The target was a CAP domain-containing protein from Streptomyces tubercidicus.

Target sequence: MNKACVEHGCAPLHRDPRLDKAARLHSQDMAAHSHYSHTSTNGKGPKERMEAQGYDDASGENVDAWPTTPQGAFDAWMHSSGHRAQILACRSKGTGIGVALGGKHRAYWTQDFGYK

Starting minibinder sequence: MDFSPLTDEDVEKMSEKELKRYASDILTEIFGSPNARAAARAYAELKKYIKNPSIDSIRDLAKALLRIYKAAQ

In silico complex, binder last:
Amino acid sequence: MNKACVEHGCAPLHRDPRLDKAARLHSQDMAAHSHYSHTSTNGKGPKERMEAQGYDDASGENVDAWPTTPQGAFDAWMHSSGHRAQILACRSKGTGIGVALGGKHRAYWTQDFGYK
Amino acid sequence: MDFSPLTDEDVEKMSEKELKRYASDILTEIFGSPNARAAARAYAELKKYIKNPSIDSIRDLAKALLRIYKAAQ
Repeated sequence: MNKACVEHGCAPLHRDPRLDKAARLHSQDMAAHSHYSHTSTNGKGPKERMEAQGYDDASGENVDAWPTTPQGAFDAWMHSSGHRAQILACRSKGTGIGVALGGKHRAYWTQDFGYK
Repeated sequence: MDFSPLTDEDVEKMSEKELKRYASDILTEIFGSPNARAAARAYAELKKYIKNPSIDSIRDLAKALLRIYKAAQ
């Protein structure tokens, strides 16, 4: 994450425990319910999930689920190679990540971003 | 989270639910770190599990992730 951001001339992100918890809980919700969406099963969106952890400056979120990409098209999952992921990282200062195993897609990933 | 005190024997005793939660937590820690080599190794192991999920493959994944985590410390 931070290596790719610095290579594009953006400030590096810091991990924020509130964003980590929001991301981890959303990944767990997706895995527990086989529900791949930015919207949780209780109807909450990313901003509301981050606010629930005391973080009020949400800037965005990425989600992923495997193996909805059966050829492993996300072999760059760990390298943040998508343009959306780079845009979010560059506009943000804080980030959090969560992975959860389970559900029909077997692995679910959330990365949350914030302006603080 | 610090996984350093855990052993392969501890992992062998976990239920499938515990193994999934444990592996999820280690993956989160590895992928959230700046260590690109550890992340690449963890990704390769995760791909093995996703290809054939079972109690045996989740146990193998959890052990592999623990080794990758410890080597990265």

All structures and outcomes described here were computed, with effects on binding inferred from models of the complex rather than measured.

In the first step, binder Met1 was changed to Gln and Ala36 to Glu. The variant outperformed the starting design in silico and became the parent, the design on which further edits were made. Position 1 had no stable target contact in either form, while Glu36 newly grazed target Met1 and Lys3. A carboxylate near a lysine may have helped, but such faint contacts explained little.

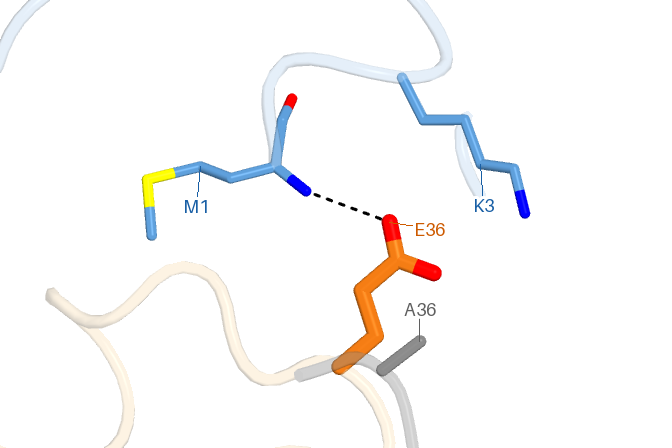
Binder Ala36 to Glu near target Met1 and Lys3, with the old side chain in gray, the new one in orange and target residues in blue. Each close-up shows one of several predicted models, with close polar atoms joined by dashes; only those that persist from model to model count as bonds in the text.

Thr28 to Tyr and Phe31 to Ile, both in binder helix 2, together scored far below the parent. Thr28 had hydrogen-bonded to the backbone of target Val99, in a strand; Tyr28 instead bonded to target Arg15 and Asp20. Position 31 moved from target Phe74 and Val99 to Trp77 and Ile97, and binder Leu27 lost its packing against target Leu101. The new contacts apparently could not replace the close fit along the strand.

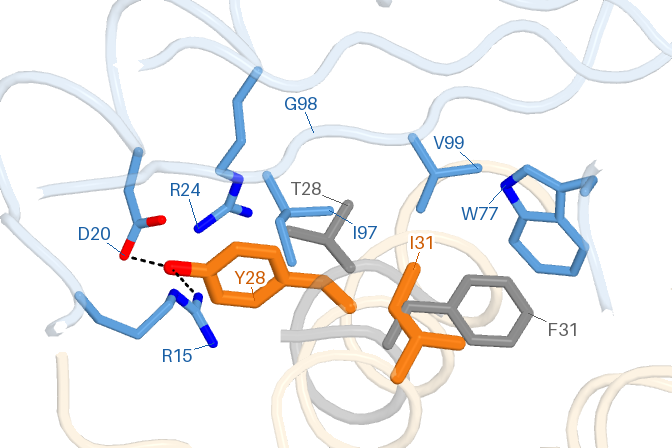
Thr28 to Tyr and Phe31 to Ile, with target Arg15, Asp20, Trp77, Ile97 and Val99.

Changing Phe31 to Tyr alone underperformed in silico. The ring left target Phe74 and Val99 for Met78 and Ile97. Binder Tyr43 gained a hydrogen bond to the backbone of target Asp75, and binder Leu46 reached target Phe74, but neither compensated. The added hydroxyl was probably a poor match for the nonpolar site that phenylalanine had occupied.

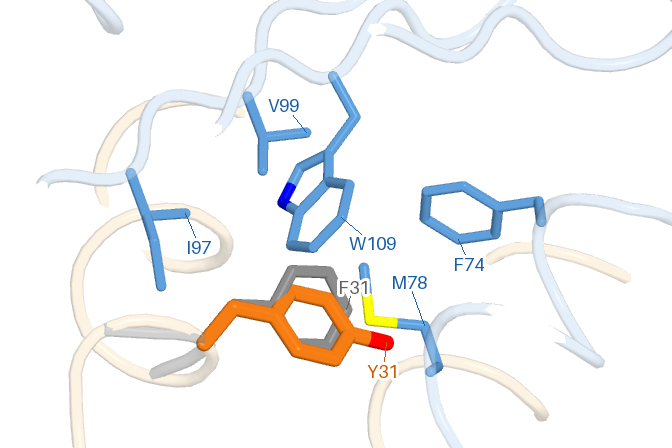
Phe31 to Tyr, with target Phe74, Met78, Ile97 and Val99.

The next step paired Glu29 to Ile with Leu61 to Gln, and came out far behind in the prediction. Position 29 lost a marginal contact with target Arg15, while position 61, in helix 4, still only brushed target Leu101. These small differences did not account for the drop; a polar glutamine may have disturbed the binder's own helix packing.

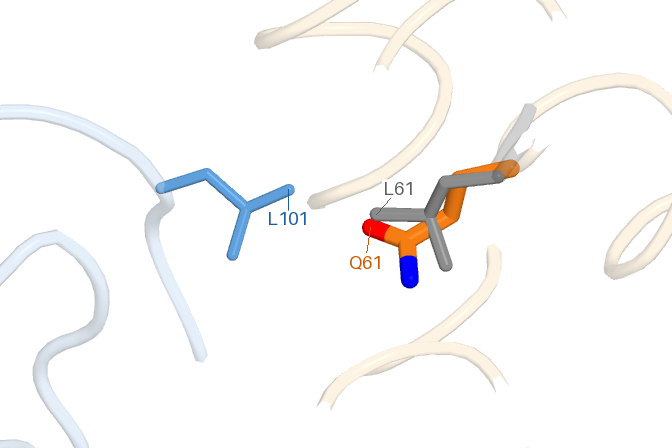
Leu61 to Gln beside target Leu101.

Ile50 to Leu, in binder helix 3, scored above the parent and was carried forward. Isoleucine had rested on target Trp66 and Pro67. Leucine kept Trp66, exchanged Pro67 for Arg106 and Ala107, and formed a hydrogen bond from its backbone to Arg106. Branching one carbon farther from the backbone probably let the side chain settle better between these residues.

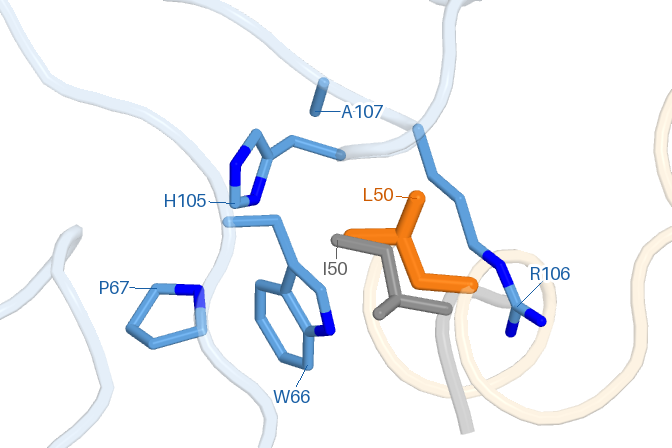
Ile50 to Leu, with target Trp66, Pro67, Arg106 and Ala107.

With Ser24 changed to His and Leu50 to Lys, the design scored far below the parent and had no reliable predicted placement. Ser24, in helix 2, had hydrogen-bonded to the backbone of target Leu101, and Leu50 had lain against target Trp66, Arg106 and Ala107. Either crowding at the strand or a positive charge beside Arg106 could have been responsible.

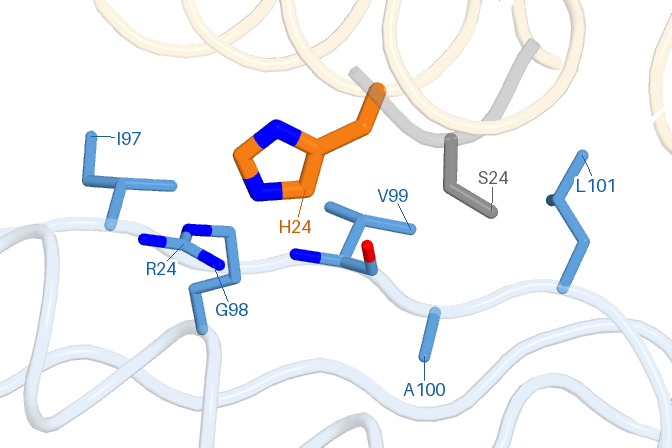
Ser24 to His, with target Val99, Ala100 and Leu101.

Ala39 to Arg and Lys51 to Asn, both in helix 3, came out ahead in the prediction and were retained. Arg39 lay against target Met78, as alanine had. Asn51 remained at the fringe of target Arg106 and also grazed Trp66. The longer Arg39 may have covered the methionine better, or removing Lys51 may have eased repulsion from Arg106; the two effects were not separated.

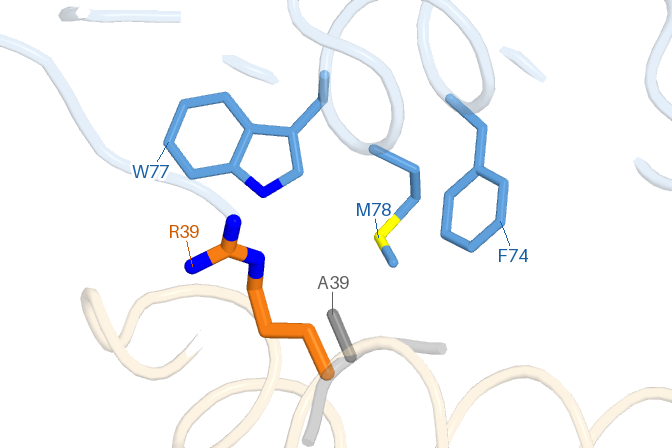
Ala39 to Arg, with target Phe74, Trp77 and Met78.

The single edit Ser24 to Phe underperformed by a wide margin in silico, leaving the binding mode uncertain. Phenylalanine lacked the hydroxyl that had bonded to the backbone of target Leu101, and its ring probably could not fit where helix 2 approached the strand. A bulky residue here was thus enough to undo the predicted complex.

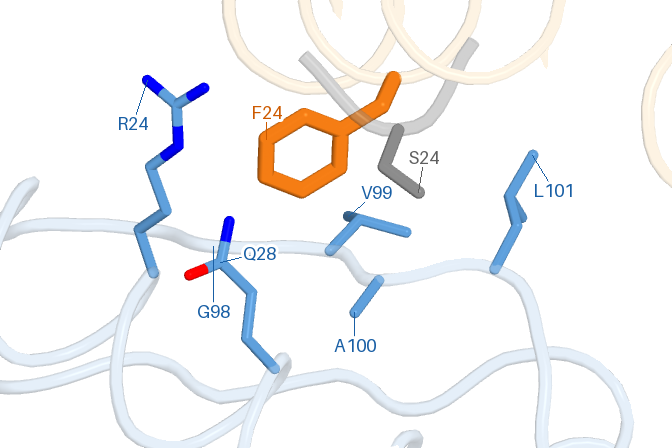
Ser24 to Phe, with target Val99, Ala100 and Leu101.

Combining Ser24 to Tyr with Leu50 to Trp scored far below the parent, and the binder could not be placed with confidence. Tyrosine carried a hydroxyl, but presumably too far out to reproduce the serine's bond to target Leu101. Tryptophan may have crowded target Trp66 and Arg106, although the ring at position 24 could have explained the result by itself.

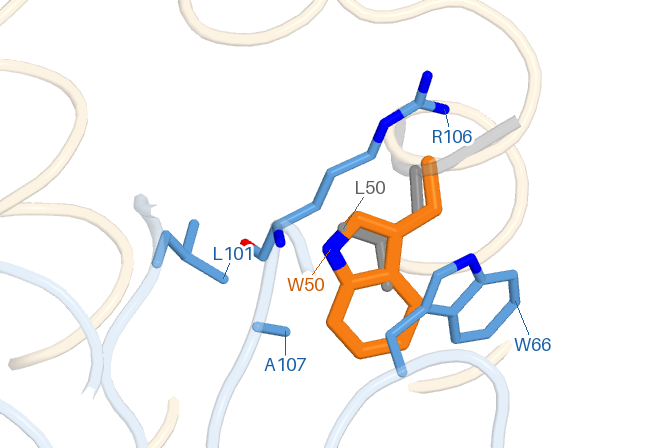
Leu50 to Trp, overlaid on the parent's pose, with target Trp66, Arg106 and Ala107.

Lys20 to Glu together with Leu27 to Phe came out far behind, with no dependable model of the complex. Lys20 had only skimmed target Leu101, whereas Leu27 had packed against both Val99 and Leu101. An oversized ring at this closely fitted position seemed the likelier cause, but the charge reversal could not be excluded.

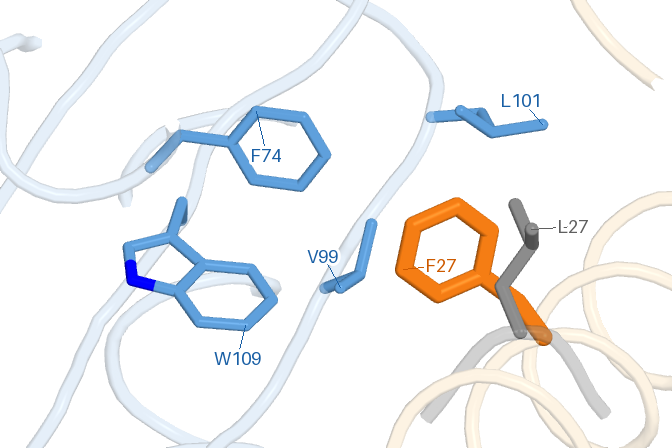
Leu27 to Phe, overlaid on the parent's pose, with target Phe74, Val99, Leu101 and Trp109.

Pro53 to Glu, in the binder loop after helix 3, underperformed in silico. Proline had packed against target Arg106. Glutamate, despite its complementary charge, made no persistent target contact. The proline ring probably supplied both a compact packing surface and a rigid loop.

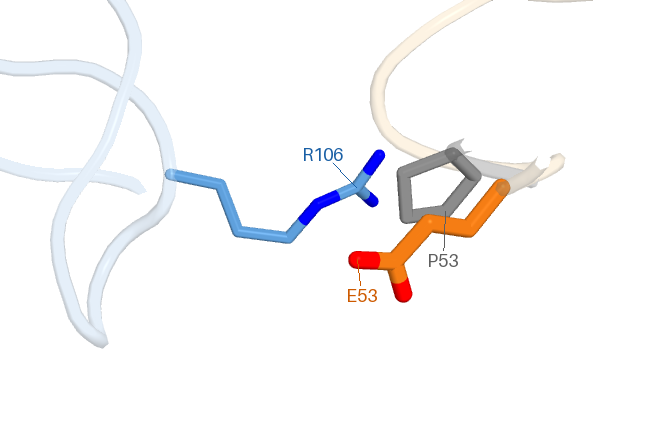
Pro53 to Glu beside target Arg106.

Replacing Gly32 with Asp at the end of helix 2 scored below the parent. The glycine backbone had hydrogen-bonded to target Arg15. Aspartate instead formed a salt bridge with Arg15 and touched Ile97, but it also sat near the like-charged target Asp20, and binder Arg39 lost contact with target Met78. Repulsion and a shifted fit apparently outweighed the salt bridge.

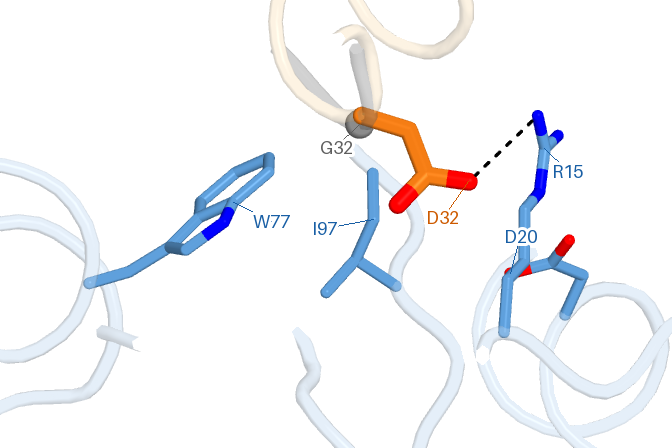
Gly32 to Asp, with target Arg15, Asp20 and Ile97.

A step joining Ala23 to Tyr with Leu50 to Ala fell far behind in the prediction and yielded no trustworthy binding geometry. Ala23 had lain at the edge of target Leu101, where tyrosine may have lacked room. Alanine at position 50 removed most of the side chain that had met target Trp66, Arg106 and Ala107. Either edit might have sufficed.

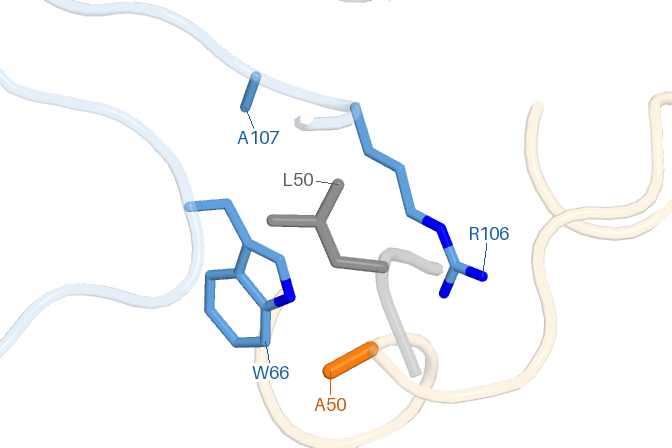
Leu50 to Ala, overlaid on the parent's pose, with target Trp66, Arg106 and Ala107.

Lys20 to Leu scored about level with the parent and was not kept. Leucine turned a glancing contact with target Leu101 into full packing, and binder Leu46 also reached that residue. With binder Leu27 already covering Leu101 in the parent, further hydrophobic contact there seemed to add little.

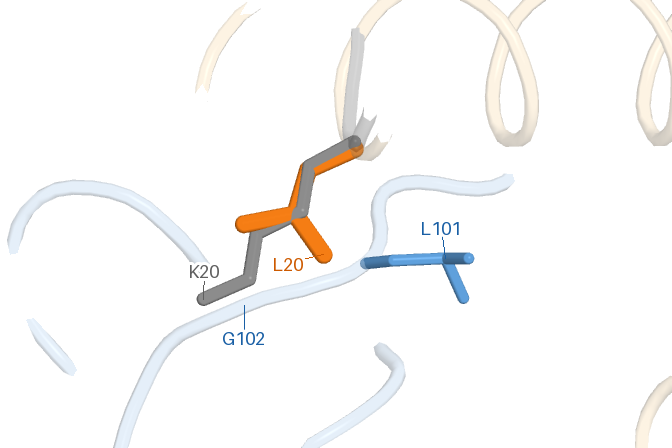
Lys20 to Leu, with target Leu101 and Gly102.

Phe31 to Ile, this time with Lys47 to Tyr, underperformed in silico. In this parent, Phe31 packed against target Phe74, Met78, Val99 and Trp109, and its backbone bonded to Trp77; isoleucine reached only Ile97 and Val99. Position 47 moved from target Trp66 to Gln71 and Phe74. Binder Leu27, Arg39 and Tyr43 also lost packing contacts, suggesting that one or both edits had shifted the wider interface.

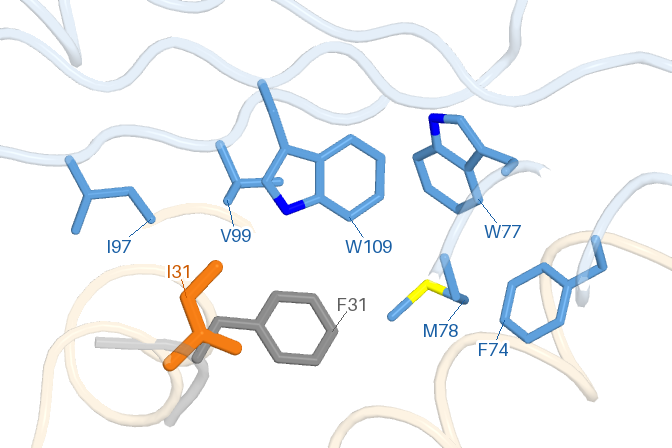
Phe31 to Ile, with target Phe74, Met78, Ile97, Val99 and Trp109.

When Glu29 to Val accompanied Pro53 to Glu, the variant came out behind. Position 29 had no lasting target contact before or after, while position 53 again lost its packing against target Arg106. The outcome resembled that of Pro53 to Glu alone, so losing the proline was a sufficient explanation.

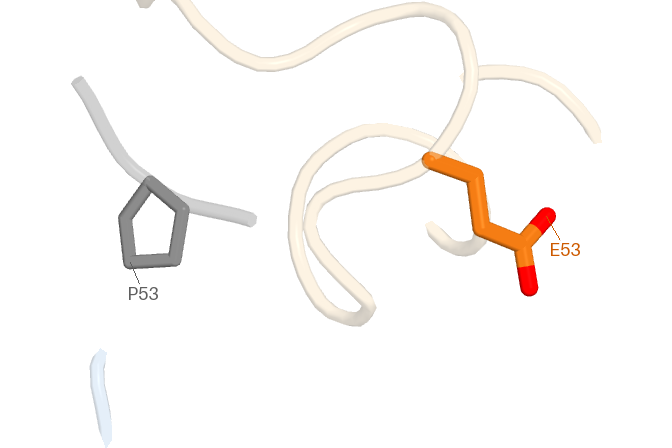
Pro53 to Glu, with the old binder overlaid on the new pose and no target residue near enough to draw.

Leu50 to Asp plus Pro53 to Met scored far below the parent. Neither new residue held a stable target contact, so the packing of these positions against target Trp66, Arg106 and Ala107 was lost, along with the backbone hydrogen bond to Arg106. As with Glu53, an acidic side chain failed to engage the arginine, which seemed better suited to nonpolar packing.

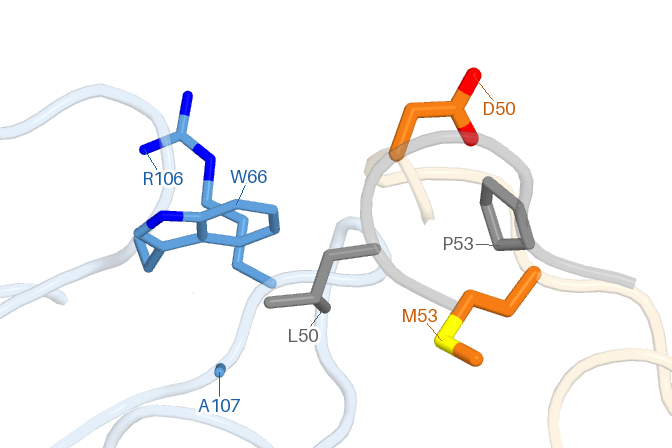
Leu50 to Asp and Pro53 to Met, with target Trp66, Arg106 and Ala107.

Tyr43 to Phe, made with Pro53 to Ala, underperformed heavily in silico and left the binder without a well-defined placement. Tyr43, in helix 3, had packed against target Phe74, and Pro53 against target Arg106. Phenylalanine kept the ring but dropped the hydroxyl, and alanine may have loosened the loop. The share due to each edit remained unresolved.

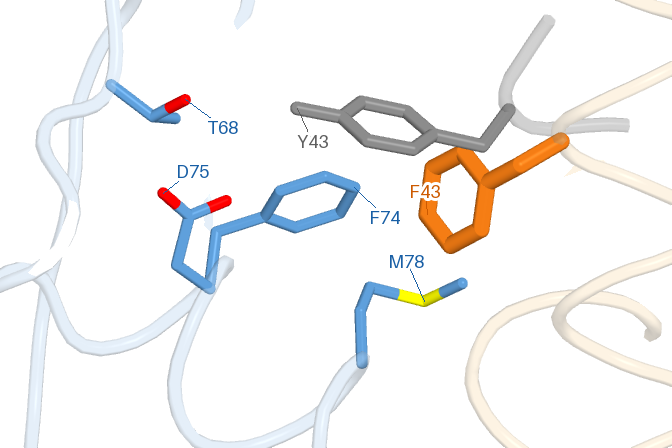
Tyr43 to Phe, overlaid on the parent's pose, with target Thr68, Phe74, Asp75 and Met78.

The best design overall carried Met1 to Gln, Ala36 to Glu, Ala39 to Arg, Ile50 to Leu and Lys51 to Asn. It scored far above the starting design, with a confidently predicted interface.

Final sequence: QDFSPLTDEDVEKMSEKELKRYASDILTEIFGSPNERARARAYAELKKYLNNPSIDSIRDLAKALLRIYKAAQ

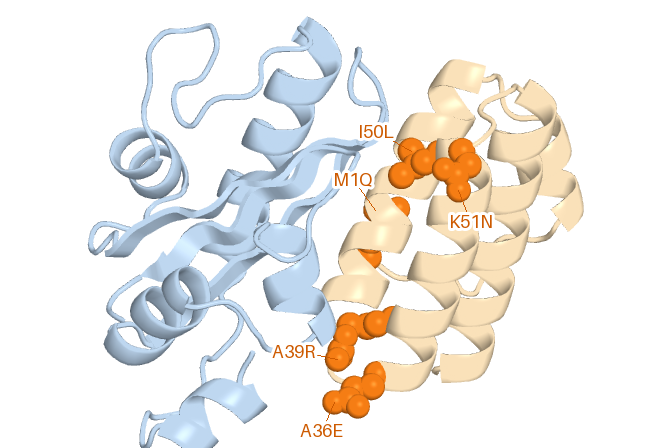
The final complex, with the target in pale blue, the binder in pale orange and side chains that differ from the start as orange spheres.

The predictions favored a close fit of binder helix 2 along the target strand, with small hydroxyl-bearing Ser24 and Thr28 bonding to the backbone of target Leu101 and Val99, and aliphatic Leu27 against those residues' side chains. They also favored an unsubstituted Phe31 ring among target Phe74, Met78, Val99 and Trp109, and glycine at binder position 32 beside target Arg15. Binder Asp25, never edited, added a salt bridge to target Arg24.

Along helix 3, the preferred model placed binder Arg39 on target Met78, Tyr43 on Phe74 and Lys47 on Trp66. Medium-sized, nonpolar Leu50 and rigid Pro53 together held target Arg106, with leucine the only adopted edit whose predicted benefit was shown in isolation. The predictions disfavored rings at binder position 24, an added hydroxyl at 31, and acidic residues at 32 or 53, even though target arginines lay nearby. Bulkier residues at 23, 27 or 28, isoleucine at 31, and charged, very large or very small residues at 50 also accompanied predicted losses, though only in combination with other edits.